# Nanobody mutations against PhnB

Target, the PhnB protein from Rhodobacterales (possibly a single domain of it): MSFTPYIFFDGNCSDAIDFYAEVFGADNVMKMPYSEAPPDVGLPPSESRFMHAQINVGDTVLMCSDNPEGAPSMPQSGFAVAHETKTVEDAKEKFAKLLDGGEVTMPFEPTFFSTGFGMLKDKFGTHWMIMVAEAPAQD

Starting nanobody (VHH), numbered sequentially along the chain: QVQLQESGGGLVQAGGSLRLSCAVSGISSIILINYWYRQAPGKQRELVAIIFQQGYPKYADSAKGRFTISRDNTKNTVYLQMDNLKPEDTAVYYCNALTPGGNYWGQGTQVTVSS

In silico complex, binder last:
């Protein structure tokens, strides 16, 4: 059993999902633009806004969509997507890639519970926690 | 197996109201969009109302101000509240669910509005 993030964007879902596909090495990317919706719904056809998109990375899925044009939207708030890695090296690489055009909200450093932990907000407004599964050695 | 079942149709006098229900069962994926369509005798099927995954509704011009689409996620049921009904609203009403895997249709429910 797993939990799947579903992220709502306001026009940049396709760019965001492609960015995440590159960062995480996705096995598969699927996108459904609003131009595939019935034409009589009162929305102009759009090749740039997506009613659904997702990536598959191993056994996990990350999903997103763009709000329909004209719908109210809010910046993402009140959550973060947590990603756990096996090694510090992998975590550092993903943290750096996600940070491109974004901002650090907690520097990536060892903690009492992880050999590497950090938080950031990426250029699409998504908050991330990147954590190494390995705990520091205890004496 | 995905199944959509409409109910709540019937005969009503002009100016009256009806509430249609569309119960969705057997679905294993997210529903991206729910629709209500209608088809009057001798006419092409036309969109009446739509509700997006986020809960945002849209209406055909013929339905604006009179019809309201809504969804109850606890019952997996989509509703169409139809107020101030007119004889030209007489039709078979169909619900639809769009998923990443395809569209699913109900069997339809008859609405007849007498003048």
């Amino acid at each position: 059993m797993s939990f799947t993030p579903y992220i709502f964007f306001d026009g940049n879902c396709s760019d965001a999902i492609d960015f995440y596909a590159e960062v995480f090495g996705a096995d598969n990317v699927m996108k459904m633009p609003y131009s595939e919706a019935p034409p009589d719904v009162g929305l102009p056809p759009s090749e740039s806004r997506f009613m659904h998109a997702q990536i598959n990375v191993g056994d996990t899925v990350l999903m997103c969509s763009d709000n329909p044009e004209g719908a109210p939207s809010m910046p993402q708030s009140g959550f973060a997507v947590a990603h756990e890695t096996k090694t510090v090296e992998d975590a550092k690489e993903k943290f750096a890639k996600l940070l491109d055009g974004g901002e650090v909200t907690m520097p990536f450093e060892p903690t009492f519970f992880s050999t590497g932990f950090g938080m950031l907000k990426d250029k699409f407004g998504t908050h991330w926690m990147i954590m190494v599964a390995e705990a520091p050695a205890q004496d | 197996q995905v199944q959509l079942q409409e109910s709540g149709g019937g005969l009503v006098q002009a100016g009256g109201s009806l509430r249609l229900s569309c119960a969705v069962s057997g679905i294993s994926s997210i529903i991206l969009i729910n629709y209500w369509y209608r088809q009057a005798p001798g006419k092409q099927r036309e969109l009446v109302a739509i509700i997006f995954q986020q809960g945002y509704p849209k209406y055909a011009d013929s339905a604006k101000g009179r019809f309201t689409i809504s969804r109850d996620n606890t019952k997996n049921t989509v509703y169409l509240q139809m107020d101030n009904l007119k004889p030209e609203d007489t039709a078979v009403y169909y619900c639809n669910a769009l998923t990443p895997g395809g569209n699913y249709w109900g069997q339809g429910t008859q609405v007849t509005v007498s003048s």

All structures, and all calls on whether a mutation raised, lowered or preserved binding, were computed rather than measured.

Step 1. Relative to the starting sequence, F52Y in CDR2 strengthened the predicted association with the target. Binder F52 had rested against target Y34, L43 and P68. Tyrosine kept Y34 and P68, gave up L43 and formed a hydrogen bond to target D40, suggesting that its hydroxyl added a polar anchor while the ring stayed seated. Binder L32 also reached target M51, binder I50 met target D40, and binder Q54 hydrogen-bonded to the backbone of target D66. This variant became the parent sequence.

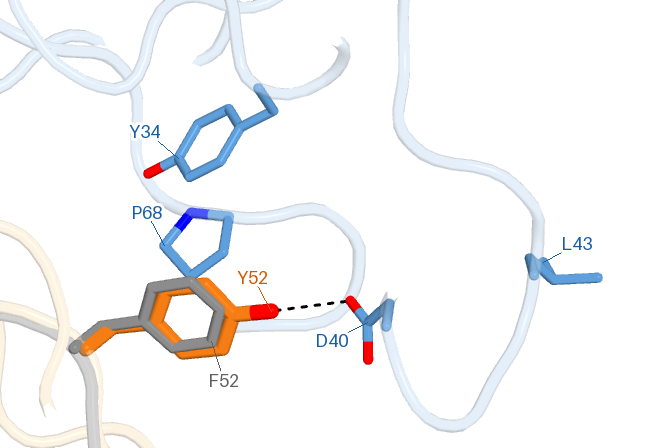
Binder F52Y with target Y34, D40, L43 and P68; close-ups show the old side chain in gray, the new one in orange and target residues in blue. These views use one predicted model apiece and draw its polar contacts as dashes; the text goes by what most predictions agree on, which may be fewer bonds.

Step 2. The variant carrying Y52W and the CDR3 mutation N103E showed much poorer predicted binding. It could not be placed reliably on the target. Tryptophan is bulkier than binder Y52 and lacks the hydroxyl suited to target D40, while binder N103 had only grazed target P38. The ring change seemed the likelier cause, but the two mutations were not separated. Both were dropped.

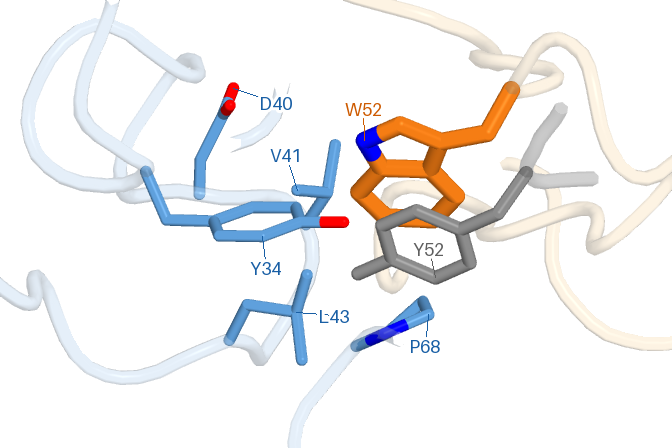
Binder Y52W with target Y34, D40, V41, L43 and P68.

Step 3. Judged against the parent sequence, Y52R greatly diminished predicted binding. No dependable bound structure emerged. Arginine could in principle pair with target D40, but its flexible, charged chain is a poor substitute for a ring lying against target Y34 and P68. A potential partner for the aspartate was apparently not enough, and Y52 stayed.

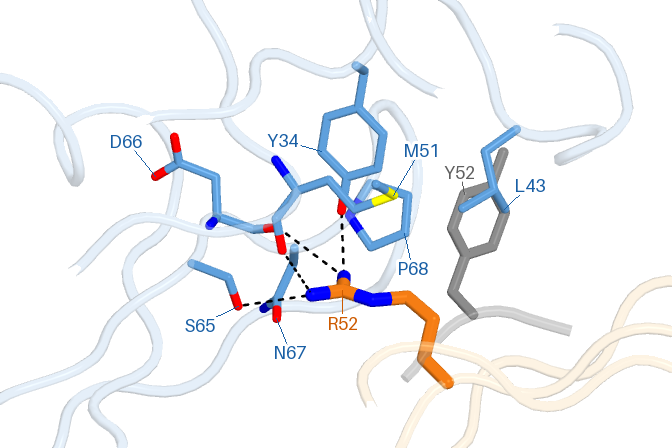
Binder Y52R with target Y34, L43, M51, S65, D66, N67 and P68.

Step 4. With I50T and Y52E together in CDR2, predicted binding worsened sharply. The binding mode became uncertain. Binder I50 and Y52 had both contacted target D40, so the pair shortened one side chain beside that aspartate and replaced its hydrogen-bond partner with a like charge. Repulsion and lost packing were both plausible, and neither mutation was kept.

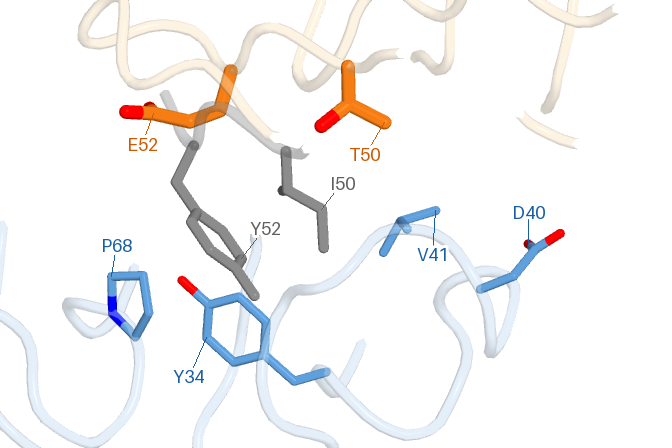
Binder Y52E and I50T with target Y34, D40, V41 and P68.

Step 5. The modelled interaction of the Y52F, Q54M variant lost much of the parent's strength. The complex could not be modelled with confidence. Binder Q54, in CDR2, had lain against target F8 and N67 and hydrogen-bonded to the D66 backbone, a bond that methionine's side chain cannot reproduce. F52 had been compatible with a bound structure at the start, which cast suspicion on Q54M or on the combined loss of polar groups. The parent was retained.

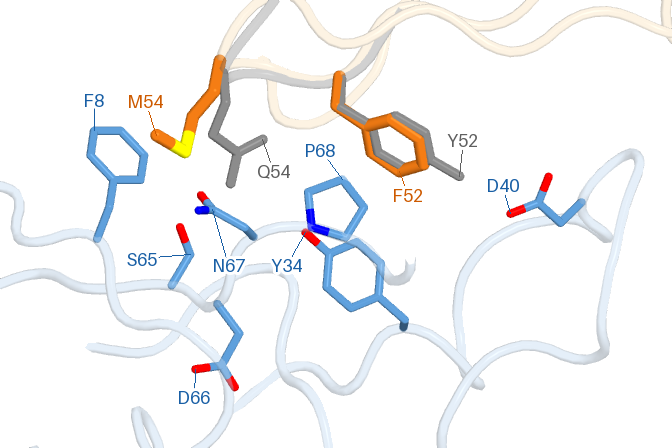
Binder Q54M and Y52F, laid onto the parent's pose, with target F8, Y34, D40, S65, D66, N67 and P68.

Step 6. P100V in CDR3 gave a binder predicted to be tighter than the parent sequence. Proline had contacted target H52. Valine kept that contact and added target M32, while binder I30 picked up target M63. A compact, branched hydrophobic side chain seemed to suit these methionine-rich strands, although freeing the backbone from proline may also have helped. V100 joined Y52 in the parent sequence.

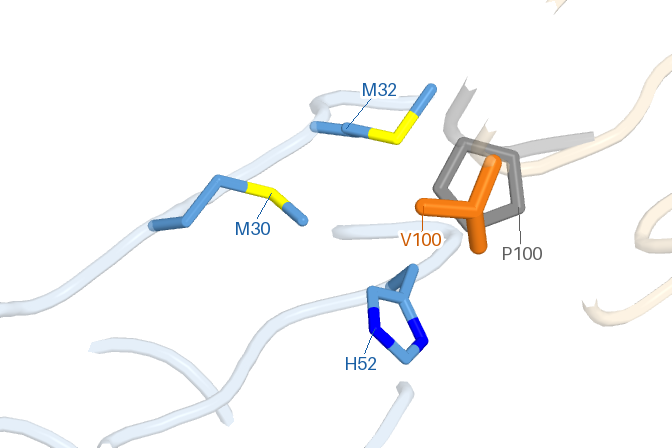
Binder P100V with target M30, M32 and H52.

Step 7. Relative to the parent sequence, Y56F in CDR2 left the predicted association essentially unaltered. Phenylalanine covered the same target loop residues as tyrosine, P68, G70, A71 and P72, but lost a hydrogen bond to the G70 backbone. The ring therefore appeared to do the useful work, with the hydroxyl adding little. The parent kept Y56.

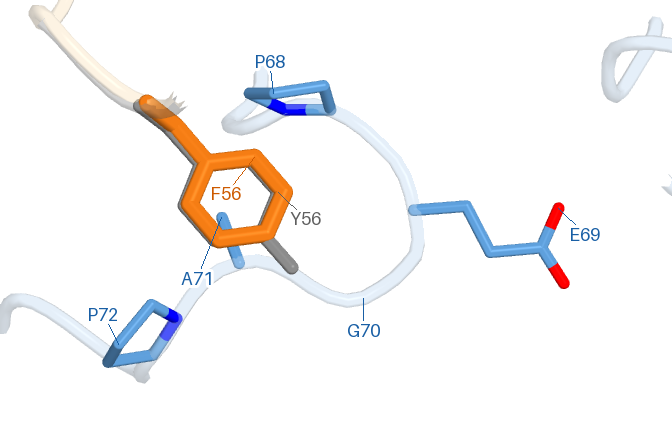
Binder Y56F with target P68, E69, G70, A71 and P72.

Step 8. The Q53L variant showed about the same predicted binding. Binder Q53, in CDR2, had both leaned on target Y6 and hydrogen-bonded to it, whereas leucine only leaned on it. Either that bond was worth little or the more hydrophobic contact made up for it. Q53 was retained.

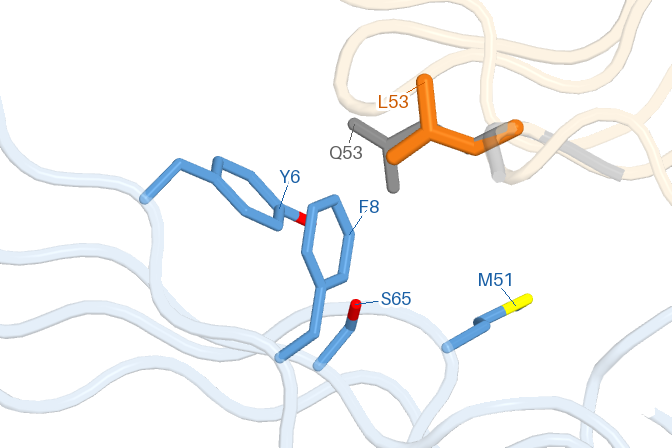
Binder Q53L with target Y6, F8, M51 and S65.

Step 9. Judged against the parent sequence, Y52F with Y59R, both in CDR2, diminished predicted binding. F52 regained target L43 but lost the hydrogen bond to target D40, and R59 made no lasting contact where Y59 had brushed target V41. Target D40 also lost its contact with binder I50 and its salt bridge with binder K58, though it met binder Y37. The result agreed with step 1 on the value of the hydroxyl, but Y59R may have contributed. Neither was adopted.

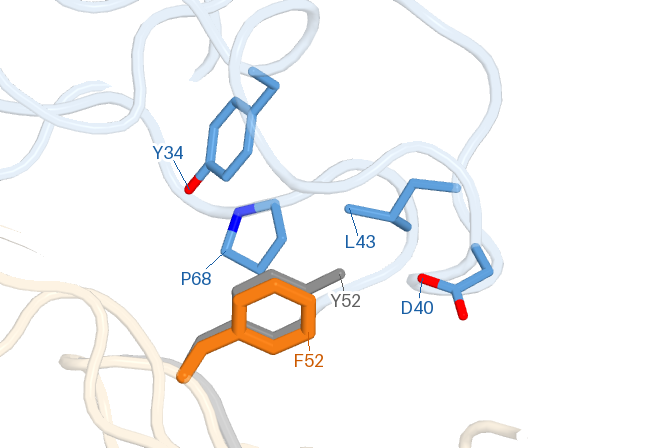
Binder Y52F with target Y34, D40, L43 and P68.

Step 10. With Y35L in CDR1, predicted binding worsened. Tyrosine had lain against target P38, whereas leucine touched target V41 instead, and binder I50 and framework residue L47 both lost contact with target D40. Aromatic rings stack well on proline, so Y35 may have helped hold this target loop against its binder neighbours. Y35 stayed.

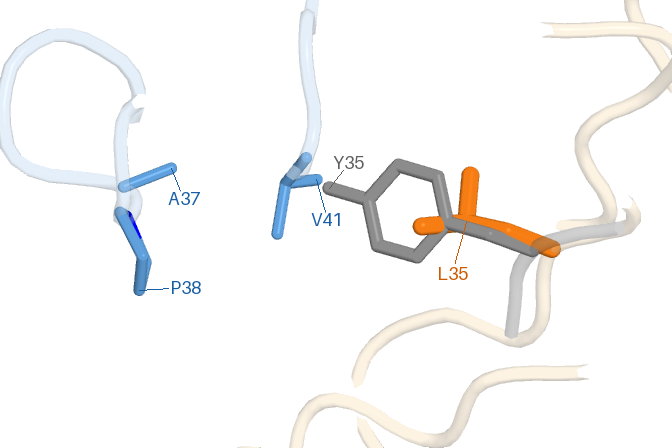
Binder Y35L with target A37, P38 and V41.

Step 11. The modelled interaction of the Q54G variant was far weaker than the parent's. No reliable placement was found. In the current parent, binder Q54 contacted target F8 and N67 and hydrogen-bonded to target S65 and the D66 backbone. Glycine removed the whole side chain and may also have loosened CDR2. This single mutation marked Q54 as important, and it was discarded.

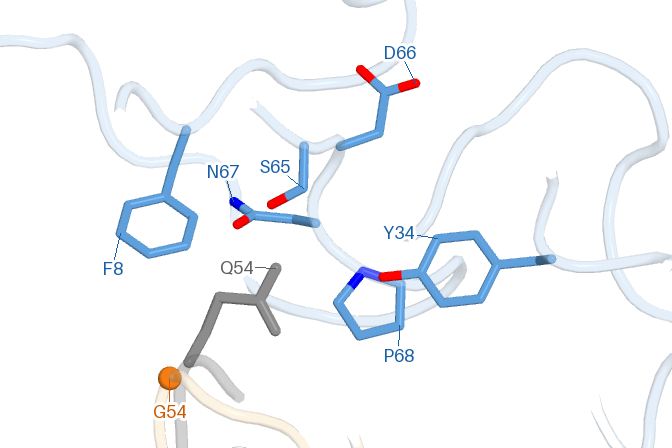
Binder Q54G, laid onto the parent's pose, with target F8, Y34, S65, D66, N67 and P68.

Step 12. L32F in CDR1, combined with Y52I, gave a binder predicted to be far looser than the parent sequence. Its position on the target was unresolved. Binder L32 had nestled against target M32, M51 and H52, where phenylalanine might be too large. Isoleucine at binder position 52 offered neither a ring for target Y34 and P68 nor a hydroxyl for D40. Either change could have been responsible, and both were dropped.

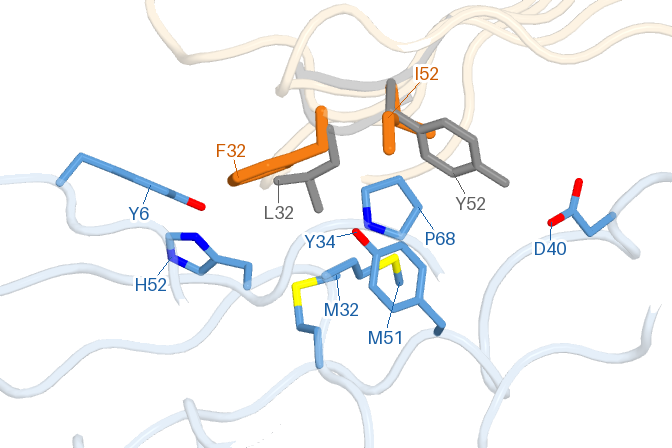
Binder L32F and Y52I, laid onto the parent's pose, with target Y6, M32, Y34, D40, M51, H52 and P68.

Step 13. Relative to the parent sequence, S28T in CDR1 with N96F in CDR3 strengthened the predicted association. Binder position 28 had no persistent target contact before or after. N96 had none either, but F96 settled against target P38, and binder Y35 gained a hydrogen bond to that proline's backbone. The contacts pointed to the added ring, although N96F was never tested alone. Both mutations entered the parent sequence.

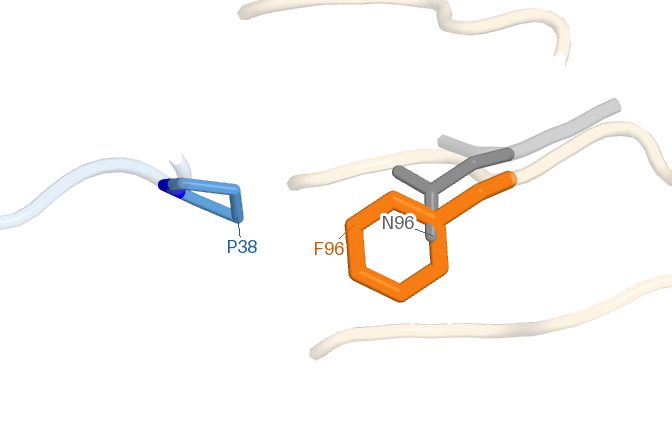
Binder N96F with target P38.

Step 14. The variant with F96V and V100M, both in CDR3, showed much poorer predicted binding. V96 no longer reached target P38, and M100 kept target H52 but traded target M32 for M30. Binder Y35 lost its hydrogen bond to the P38 backbone, and binder K58 lost contact with target V41. Contacts gained in steps 6 and 13 were thus undone together, leaving each mutation's share unknown. The parent was retained.

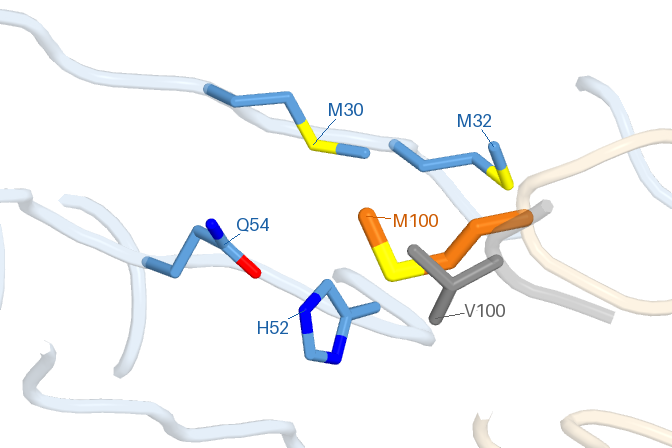
Binder V100M with target M30, M32, H52 and Q54.

Step 15. Judged against the parent sequence, I33T in CDR1 greatly diminished predicted binding. The variant had no trustworthy bound model. Binder I33 had made only glancing contact with target A37 and M51, so the contacts did not explain a loss this large. Its hydrophobic bulk may have supported the shape of the binder's own loops. I33 was kept.

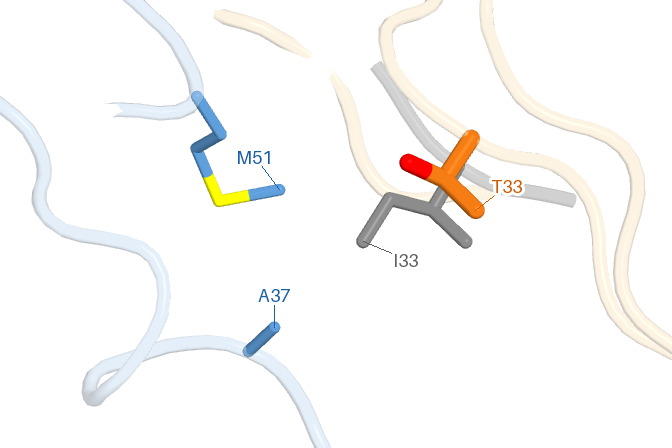
Binder I33T with target A37 and M51.

Step 16. With L32H in CDR1 and I50S in CDR2, predicted binding worsened sharply. The docking geometry was again uncertain. Histidine replaced the leucine facing target M32, M51 and H52, and serine replaced the isoleucine beside target D40. Both swapped aliphatic surface for polar groups, a plausible cost that could not be assigned to either site. Neither was carried forward.

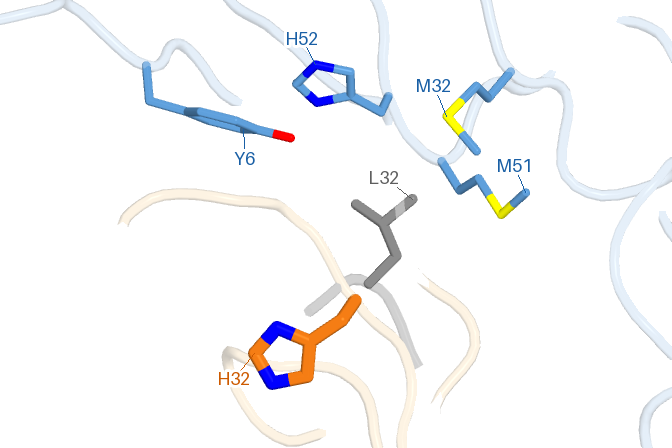
Binder L32H, laid onto the parent's pose, with target Y6, M32, M51 and H52.

Step 17. The modelled interaction of the Q54Y variant fell far below the parent's in strength. No convincing complex was obtained. Binder Q54 now contacted target F8, N67 and P68 while hydrogen-bonding to S65 and the D66 backbone, an arrangement a rigid phenol probably could not copy. Together with the glycine and methionine variants, this suggested a need for both glutamine's reach and its amide. Q54 stayed.

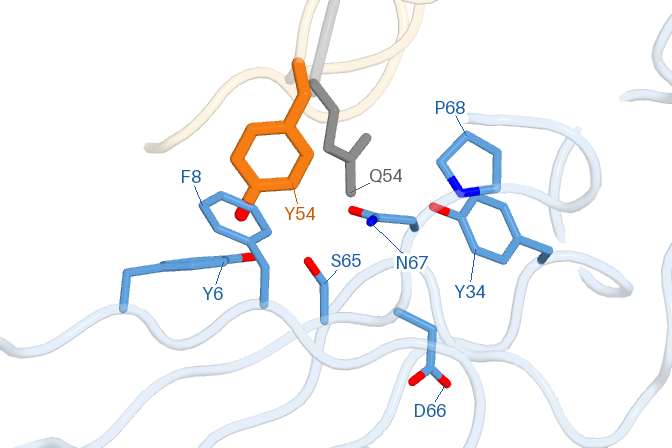
Binder Q54Y, laid onto the parent's pose, with target Y6, F8, Y34, S65, D66, N67 and P68.

Step 18. Y52P gave a binder predicted to be far looser than the parent sequence. It could not be confidently positioned. Proline removed the aromatic surface facing target Y34 and P68 and the hydroxyl bonded to D40, and it may have distorted the CDR2 backbone as well. Y52 was retained.

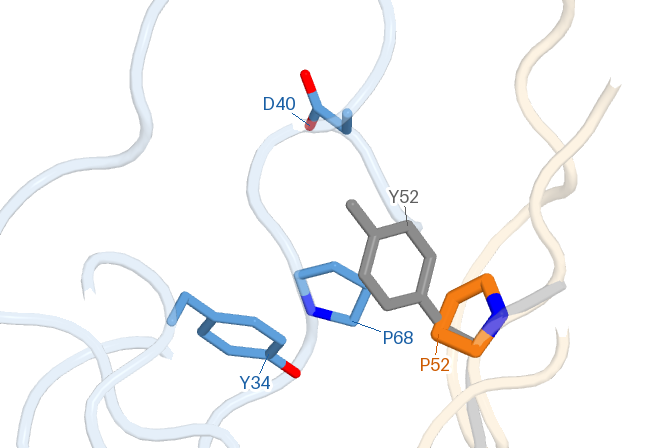
Binder Y52P, laid onto the parent's pose, with target Y34, D40 and P68.

The best design was the step 13 sequence, carrying S28T, F52Y, N96F and P100V. It was predicted to bind far better than the starting nanobody, with moderate confidence in the modelled interface.

Final sequence: QVQLQESGGGLVQAGGSLRLSCAVSGITSIILINYWYRQAPGKQRELVAIIYQQGYPKYADSAKGRFTISRDNTKNTVYLQMDNLKPEDTAVYYCFALTVGGNYWGQGTQVTVSS

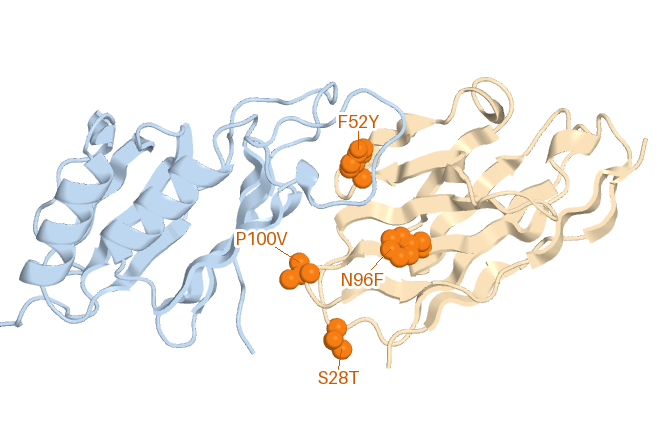
The final complex, with the target in pale blue, the binder in pale orange and the side chains that differ from the start as orange spheres.

For this target, the predictions favored two anchors in the binder's CDR2. One was tyrosine at 52, with its ring against target Y34 and P68 and its hydroxyl on D40. The other was glutamine at 54, beside target F8 and hydrogen-bonded to S65 and the D66 backbone. Around the target loop from P38 to V41, they favored aromatic rings at binder 35 and probably 96, with binder L47, I50 and the K58 salt bridge surrounding target D40.

On the target's strands, the favored design used aliphatic side chains: binder I30 against Y6 and M63, L32 against M32, M51 and H52, L98 against M51, and V100 against M32 and H52. Binder 53 tolerated leucine in place of glutamine, and binder 56 accepted phenylalanine or tyrosine.

The predictions argued against replacing binder Y52 or Q54, removing the ring at binder 35, or putting threonine at the lightly contacting binder 33. Polar residues at binder 32 and 50, phenylalanine at 32, valine at 96 and methionine at 100 also looked unfavorable, though each was seen only alongside another mutation.